Client: The target is a DUF3263 domain-containing protein, with this sequence: MGVTVPYMEPGELAERERSILALERRGFTGPGAKERAIREELGLAPVRYYQLLNALLDDPRALAADPVTVNRLRRVRQSRRTER

The starting binder is a nanobody: QVQLVETGGGLVQTGGSLRLSCKASGRTSGTRAMGWFRQAPGKERDFVAKIFSISGTTTYADSVKGRFTISRDNASNMVYLLMNNLKPEDTAVYYCAAVRRLSDDLNSEKDYDYWGQGTQVTVSS

Predicted structure:
């Protein structure tokens, strides 16, 4: 039994990627507050933000950097994919 | 737009410590990163350290790693540089800098848009 796990260099995420994870860790009082933060703090349109977040959830570097947030968001994404 | 004021410079013996402070004022809400640079006489303004506003990630020049610590207090719009184990080669004018662009390449003078007037640090032997 020898499963060789590829060494995943704890590759440094880009600041945009780190900022997305940091913003997902924050609590917001509602969707409007989060959208304002996305636009004003990250300088991203919400559509672009969620495209980047979705890709980030499949990135092993993101899981290594913040497993609690990534696993939580993966569960939310999986739940939405199985609804309807 | 953004005004930066450094304090905390002075004369210190080799092996000593200083803490520099940078107060940011004005339209600070869009600042993506803040950093410290230093300039010895006749030399270019060299990167020392930076901290990203949203992620809190810090980066240091190799020459100061392990000796200097950058930190921030978002409530007060303050950024600090704690300098330990100071050496004569650390003697320079230290500048606080800020930028509103989101980028990973904020290691050069030309990457920053806002600058303080600088504070002198002199490390005696």
């Amino acid at each position: 039994m020898g499963v060789t796990v590829p060494y995943m260099e704890p590759g440094e995420l880009a600041e945009r990627e780190r900022s997305i994870l940091a913003l997902e860790r924050r609590g917001f009082t509602g969707p409007g507050a989060k959208e304002r933060a996305i636009r004003e703090e990250l300088g991203l349109a919400p559509v672009r933000y969620y495209q980047l977040l979705n890709a980030l959830l499949d990135d092993p570097r993101a899981l290594a950097a913040d497993p609690v947030t990534v696993n939580r968001l993966r569960r939310v994404r999986q739940s939405r994919r199985t609804e309807r | 737009q953004v005004q930066l004021v450094e304090t905390g410079g002075g004369l210190v013996q080799t092996g000593g410590s200083l803490r520099l402070s940078c107060k940011a004022s004005g339209r600070t809400s869009g600042t993506r990163a803040m950093g410290w640079f230093r300039q010895a006489p006749g030399k270019e303004r060299d990167f020392v350290a930076k901290i990203f506003s949203i992620s809190g990630t810090t980066t240091y020049a190799d020459s100061v790693k392990g000796r200097f610590t950058i930190s921030r207090d978002n409530a007060s719009n303050m950024v600090y540089l704690l300098m330990n184990n100071l050496k004569p080669e650390d003697t320079a004018v230290y500048y606080c800098a800020a930028v509103r662009r989101l980028s990973d390449d904020l290691n050069s003078e030309k990457d920053y848009d806002y600058w303080g007037q600088g504070t002198q640090v002199t490390v005696s032997s």

How does it sit?

Consultant: Every structure and outcome here is computed, not measured. Numbering runs sequentially along each chain, not by an antibody scheme.

The site is mostly helical. In CDR1, R32 hydrogen-bonds to the backbone of target E40 and E41 and leans on E41. In CDR2, F52 rests against target E15, and I54 against target S19, E41 and L42. Binder S55 and T57 both touch target R18, hydrogen-bonding to target E15 and R18 respectively. In CDR3, L102 lies against target E15 and R16. Binder D104 touches target A14 and E15, hydrogen-bonds to the E15 backbone and forms a salt bridge with R18.

Client: What does F52->Y do to the binder ring resting on target E15?

Consultant: This mutant comes out ahead in the prediction and becomes the reference. Y52 still rests on target E15, while binder D104 keeps only its A14 contact and backbone hydrogen bond. The hydroxyl may suit these polar surroundings, but no new contact explains the gain.

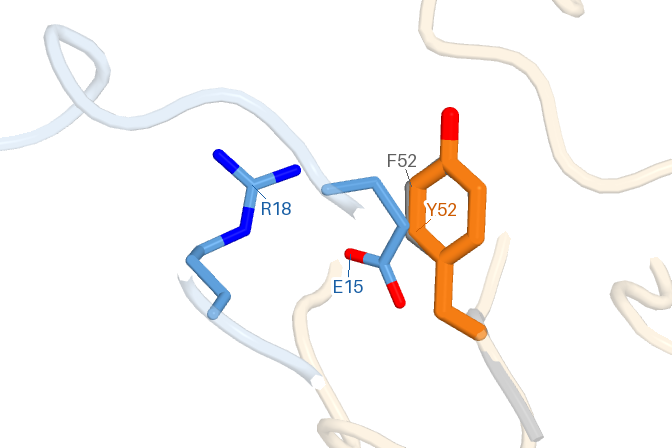
F52->Y near target E15 and R18, with the old side chain gray, the new one orange and target residues blue. Here and below, any dashes link polar atoms that lie close in one sampled model; the discussion ignores those that don't recur across predictions.

Client: How about Y52->V with D104->N? Y52 touches target E15, and D104 meets target A14 and the E15 backbone.

Consultant: The pair is computed to be very unfavorable, so the reference stays. No reliable pose emerges. Valine may be too short to replace the ring, though this mutant cannot separate the swaps.

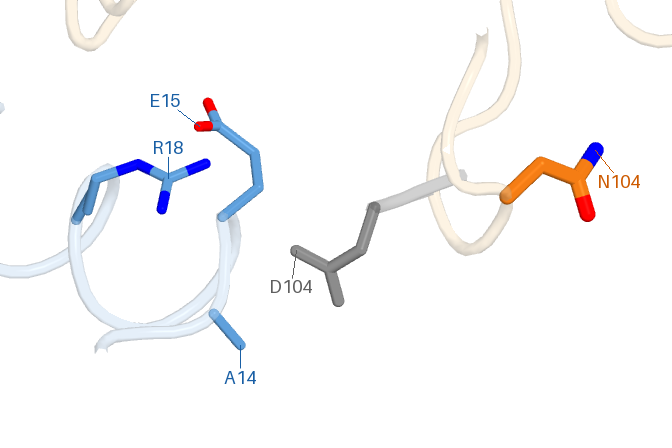
D104->N laid onto the reference pose, with target A14, E15 and R18.

Client: Suppose D104->N comes with R32->S instead, replacing the arginine that bonds to the backbone of target E40 and E41.

Consultant: The prediction is about level, and neither swap is kept. S32 has no lasting target contact, and binder T57 stops leaning on target R18. N104 retains the target A14 contact and E15 backbone bond, and adds target M8. A negative charge at 104 therefore seems dispensable, although one swap could be offsetting the other.

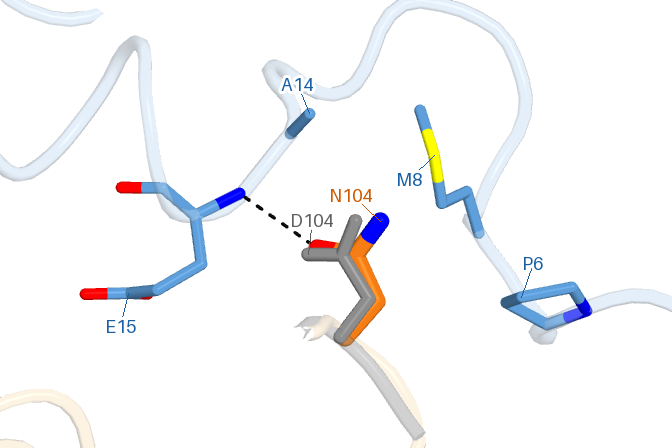
D104->N with target P6, M8, A14 and E15.

Client: What about L102->I with S103->L? L102 lies against target E15 and R16, while S103 only grazes E15.

Consultant: The modelled interaction gets weaker, and the reference stands. The pose is too uncertain to read contacts from. Either the altered branching at 102 or the greasy bulk at 103 could disturb the loop.

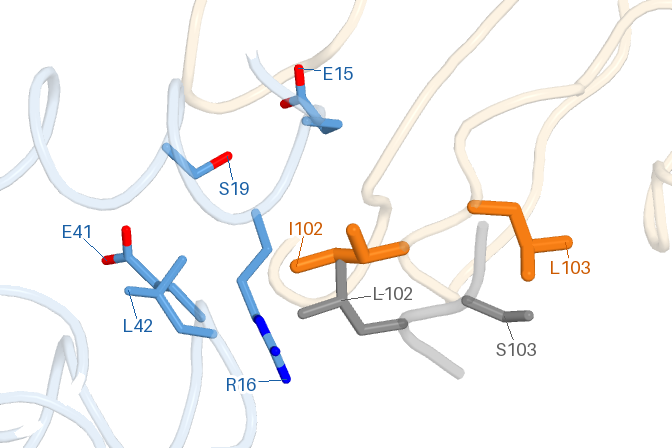
L102->I and S103->L with target E15, R16, S19, E41 and L42.

Client: And Y52->L alone, at the contact with target E15?

Consultant: It falls far behind in the prediction and is dropped. The binder finds no dependable placement. Leucine is hydrophobic but not flat, which suggests that the aromatic face matters against the glutamate's carbon stem.

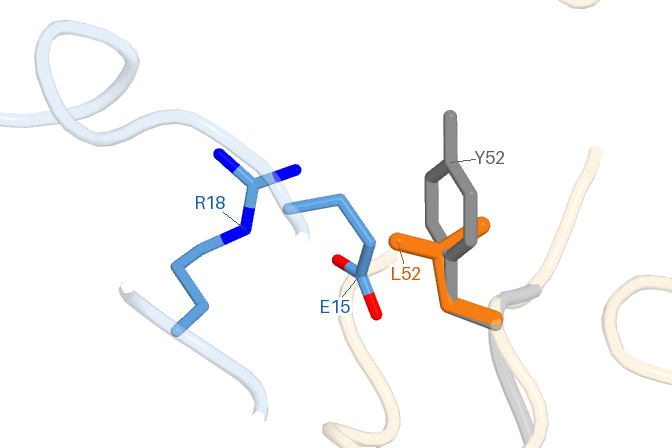
Y52->L laid onto the reference pose, with target E15 and R18.

Client: Take R32->N with I54->H. R32 holds the backbone of target E40 and E41, and I54 nestles against target S19, E41 and L42.

Consultant: Together they are computed to be unfavorable, so neither carries forward. There is no trustworthy pose. Asparagine may not reach the backbone, or the polar histidine ring may fit poorly beside target L42.

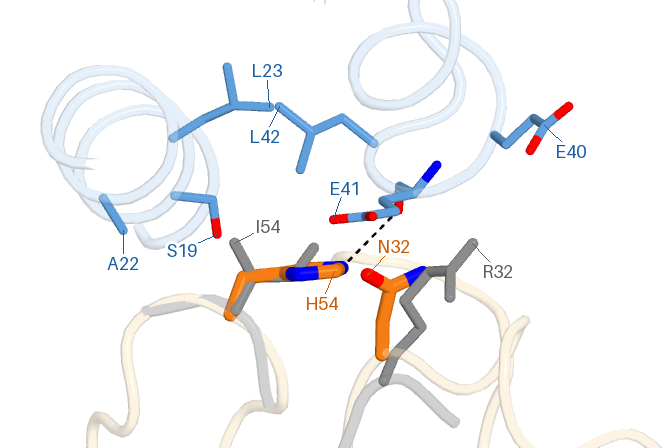
R32->N and I54->H with target S19, A22, L23, E40, E41 and L42.

Client: What happens with D104->G, where the aspartate touches target A14 and bonds to the E15 backbone?

Consultant: The modelled interaction gets much weaker, and D104 stays. No clear pose forms. Glycine has no side chain to accept a hydrogen bond, as aspartate and asparagine can, and it may also loosen CDR3.

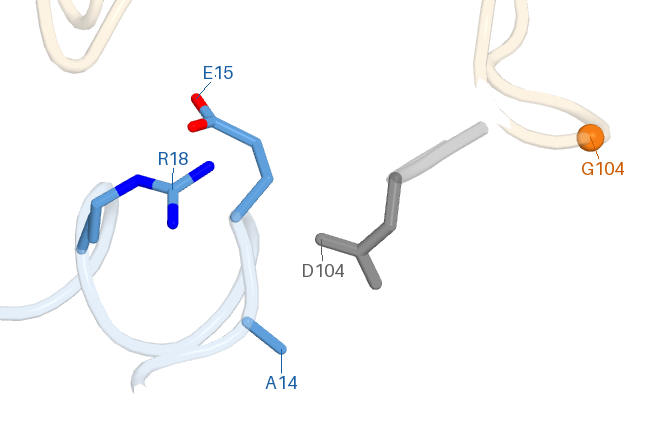
D104->G laid onto the reference pose, with target A14, E15 and R18.

Client: How does I54->V fare at the patch formed by target S19, E41 and L42?

Consultant: The modelled interaction gets stronger, so the reference now carries Y52 and V54. Valine touches the same target residues with one carbon fewer, while binder T57 loses its hydrogen bond to target R18. The smaller side chain may settle more comfortably, though the contacts alone do not show why.

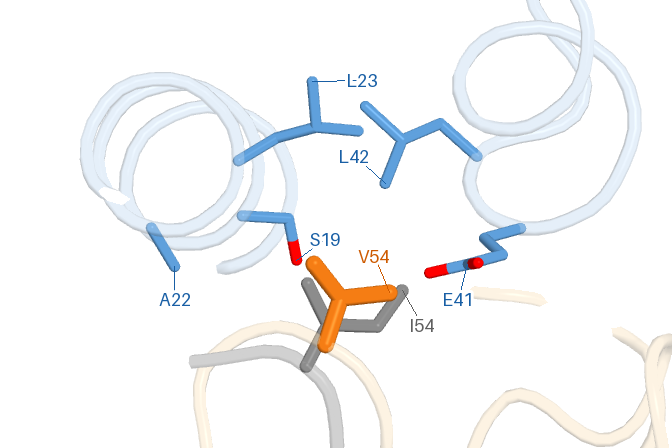
I54->V with target S19, A22, L23, E41 and L42.

Client: Consider S55->M with L102->P. S55 bonds to target E15 and touches R18, and L102 meets target E15 and R16.

Consultant: That mutant comes out far behind in the prediction and is set aside. Its placement is unresolved. Methionine gives up the hydroxyl and adds bulk, while proline constrains the backbone, so either could be responsible.

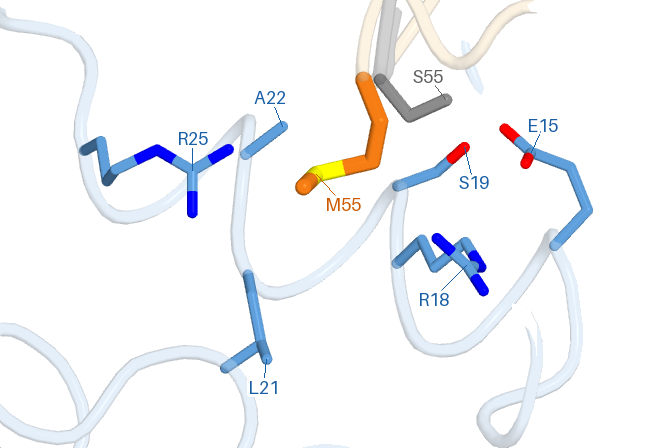
S55->M laid onto the reference pose, with target E15, R18, S19, L21, A22 and R25.

Client: With V54 in place, what does Y52->F do at the contact with target E15?

Consultant: The reversal is computed to be unfavorable, and Y52 remains. F52 still touches target E15. Binder T57 regains its hydrogen bond to target R18, and binder D104 its salt bridge to R18 and contact with E15. Tyrosine is thus preferred in both backgrounds, and extra contacts need not mean a better design.

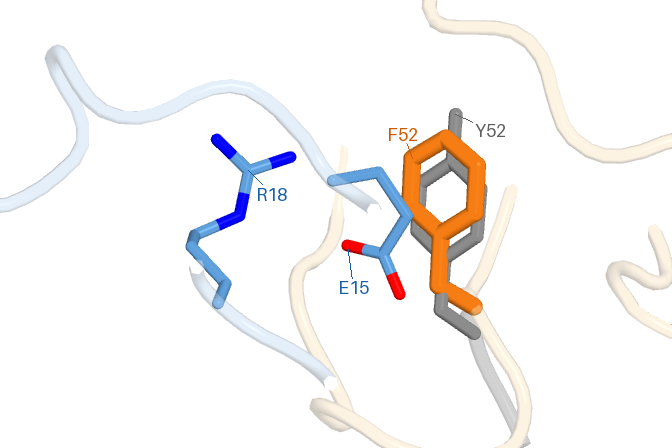
Y52->F with target E15 and R18.

Client: What about L102->R, replacing the leucine against target E15 and R16?

Consultant: The prediction puts it far behind, leaving the reference unchanged. R102 makes no stable target contact. Binder T57 gains a hydrogen bond to target E15, but binder R32 loses its bond to target E40, and binder D104 lets go of target A14 and E15. Leucine probably fits against the carbon portions of the charged side chains, whereas arginine may be repelled by target R16.

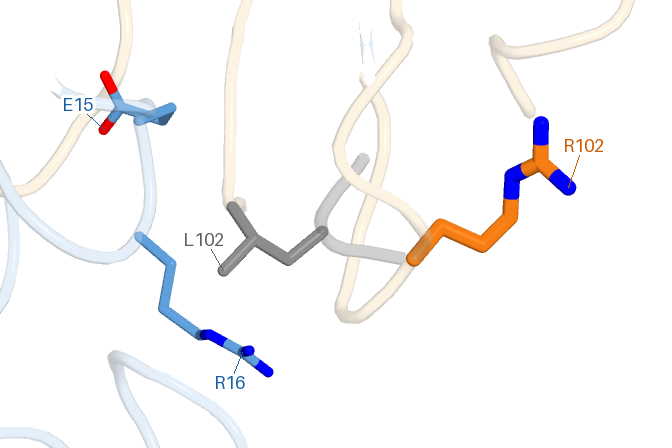
L102->R with target E15 and R16.

Client: And S55->T, where serine bonds to target E15 and touches R18?

Consultant: The modelled interaction becomes much weaker, so S55 stays. T55 keeps the hydrogen bond and presses against target E15, R18 and S19. Those contacts do not explain the drop, but the added methyl may crowd a tight spot.

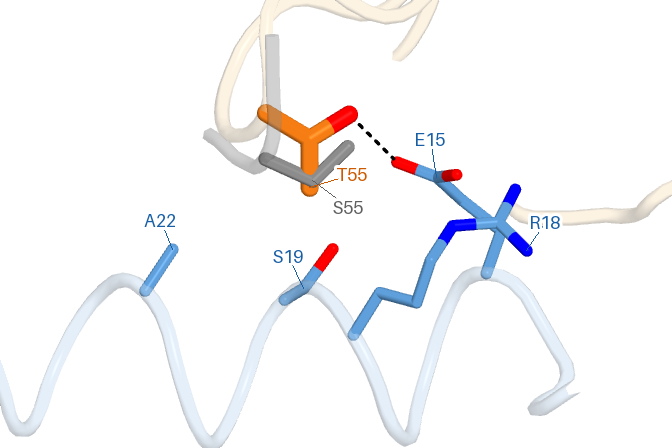
S55->T with target E15, R18, S19 and A22.

Client: What does Y52->R do in place of the ring on target E15?

Consultant: It is computed to be strongly unfavorable and is not kept. No convincing pose appears, despite the opposite charges. As with leucine here, the likely problem is the missing ring.

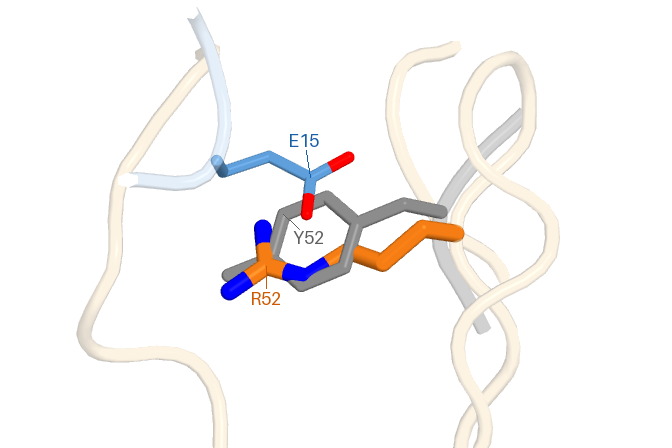
Y52->R with target E15.

Client: How about L102->I by itself, against target E15 and R16?

Consultant: This mutant comes out behind in the prediction, and the reference keeps leucine. I102 holds both contacts and adds target L42. Binder R32 picks up contact with target E41, while target R18 gains a hydrogen bond from binder T57 and a salt bridge from binder D104. None of that accounts for the loss; branching next to the backbone may suit this loop less well.

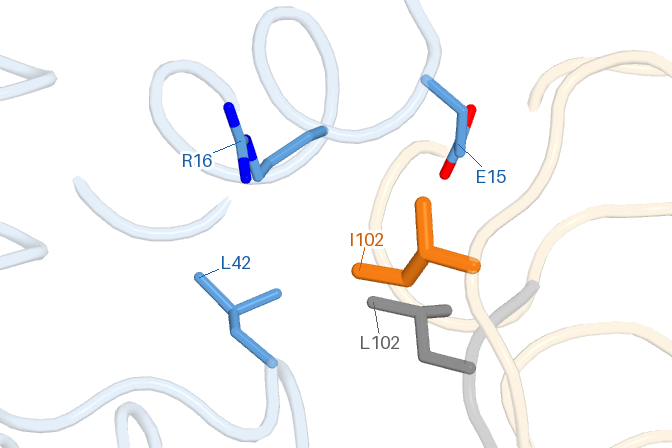
L102->I with target E15, R16 and L42.

Client: Take S29->R with R32->L. S29 only brushes target E40 and E41, and R32 bonds to their backbone.

Consultant: The modelled interaction gets far weaker, and both swaps are discarded. R29 still hardly reaches those glutamates, and L32 touches target E41 without the backbone bonds. Losing them may contribute, but the mutant with S32 also lacks them and stays level, so that is unlikely to be the whole reason.

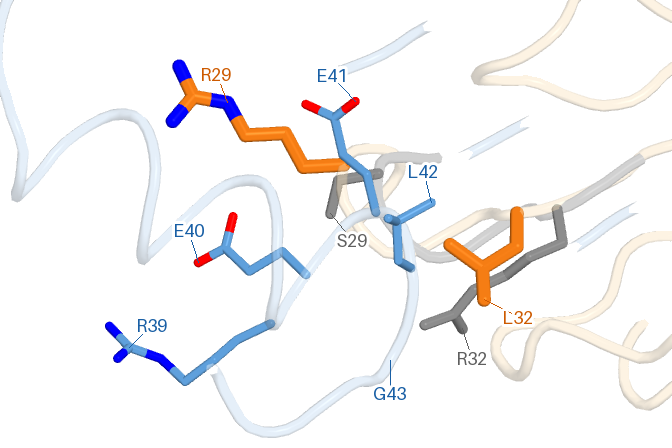
S29->R and R32->L with target R39, E40, E41, L42 and G43.

Client: What about V99->T with N107->Y? Neither CDR3 residue has a persistent target contact.

Consultant: The pair is computed to be favorable and joins the reference. Neither T99 nor Y107 settles against the target, so direct contacts offer no explanation. An effect on loop shape is possible, and neither swap can be credited alone.

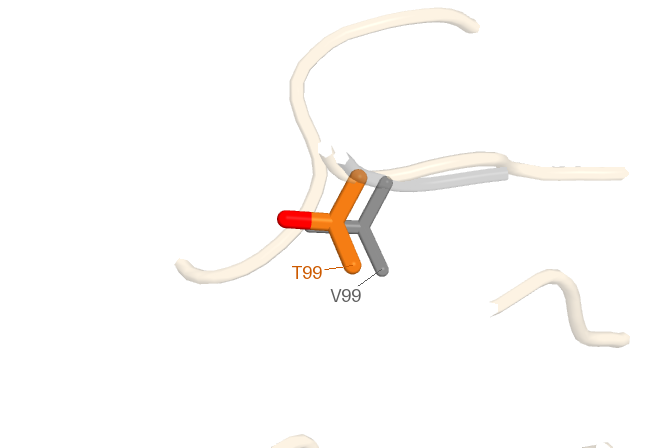
V99->T, with no target residue close enough to be drawn.

Client: Which design is best overall?

Consultant: The one carrying F52->Y, I54->V, V99->T and N107->Y. It comes out far ahead of the start in the prediction, with a confidently modelled interface. Its sequence is: QVQLVETGGGLVQTGGSLRLSCKASGRTSGTRAMGWFRQAPGKERDFVAKIYSVSGTTTYADSVKGRFTISRDNASNMVYLLMNNLKPEDTAVYYCAATRRLSDDLYSEKDYDYWGQGTQVTVSS

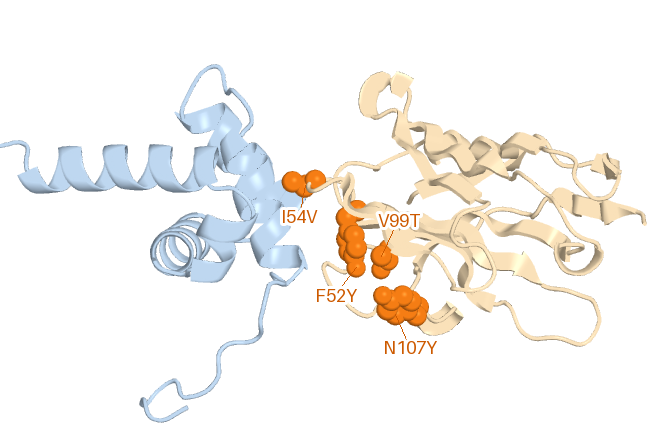
The whole final complex, with the target pale blue, the binder pale orange and side chains that differ from the start as orange spheres.

Client: So what does this target want from a binder?

Consultant: The predictions favor a close fit around target E15 and the neighboring S19, E41 and L42 patch. On the binder, that means an aromatic ring at 52, preferably tyrosine, a compact valine at 54 and a small hydrogen-bonding serine at 55. They favor leucine at 102, which in the final design rests only on target R16. Binder position 104 appears to need a hydrogen-bond partner for the target E15 backbone: aspartate, or possibly asparagine. Binder R32 holds the backbone of target E40 and E41, though it may be replaceable, and binder T99 and Y107 are favored as a pair.

The predictions argue against leucine or arginine at 52, threonine at 55, arginine or isoleucine at 102, and glycine at 104. Although the site is rich in glutamates, every mutant that adds an arginine comes out far behind in the prediction, so shape seems a better guide here than opposite charge.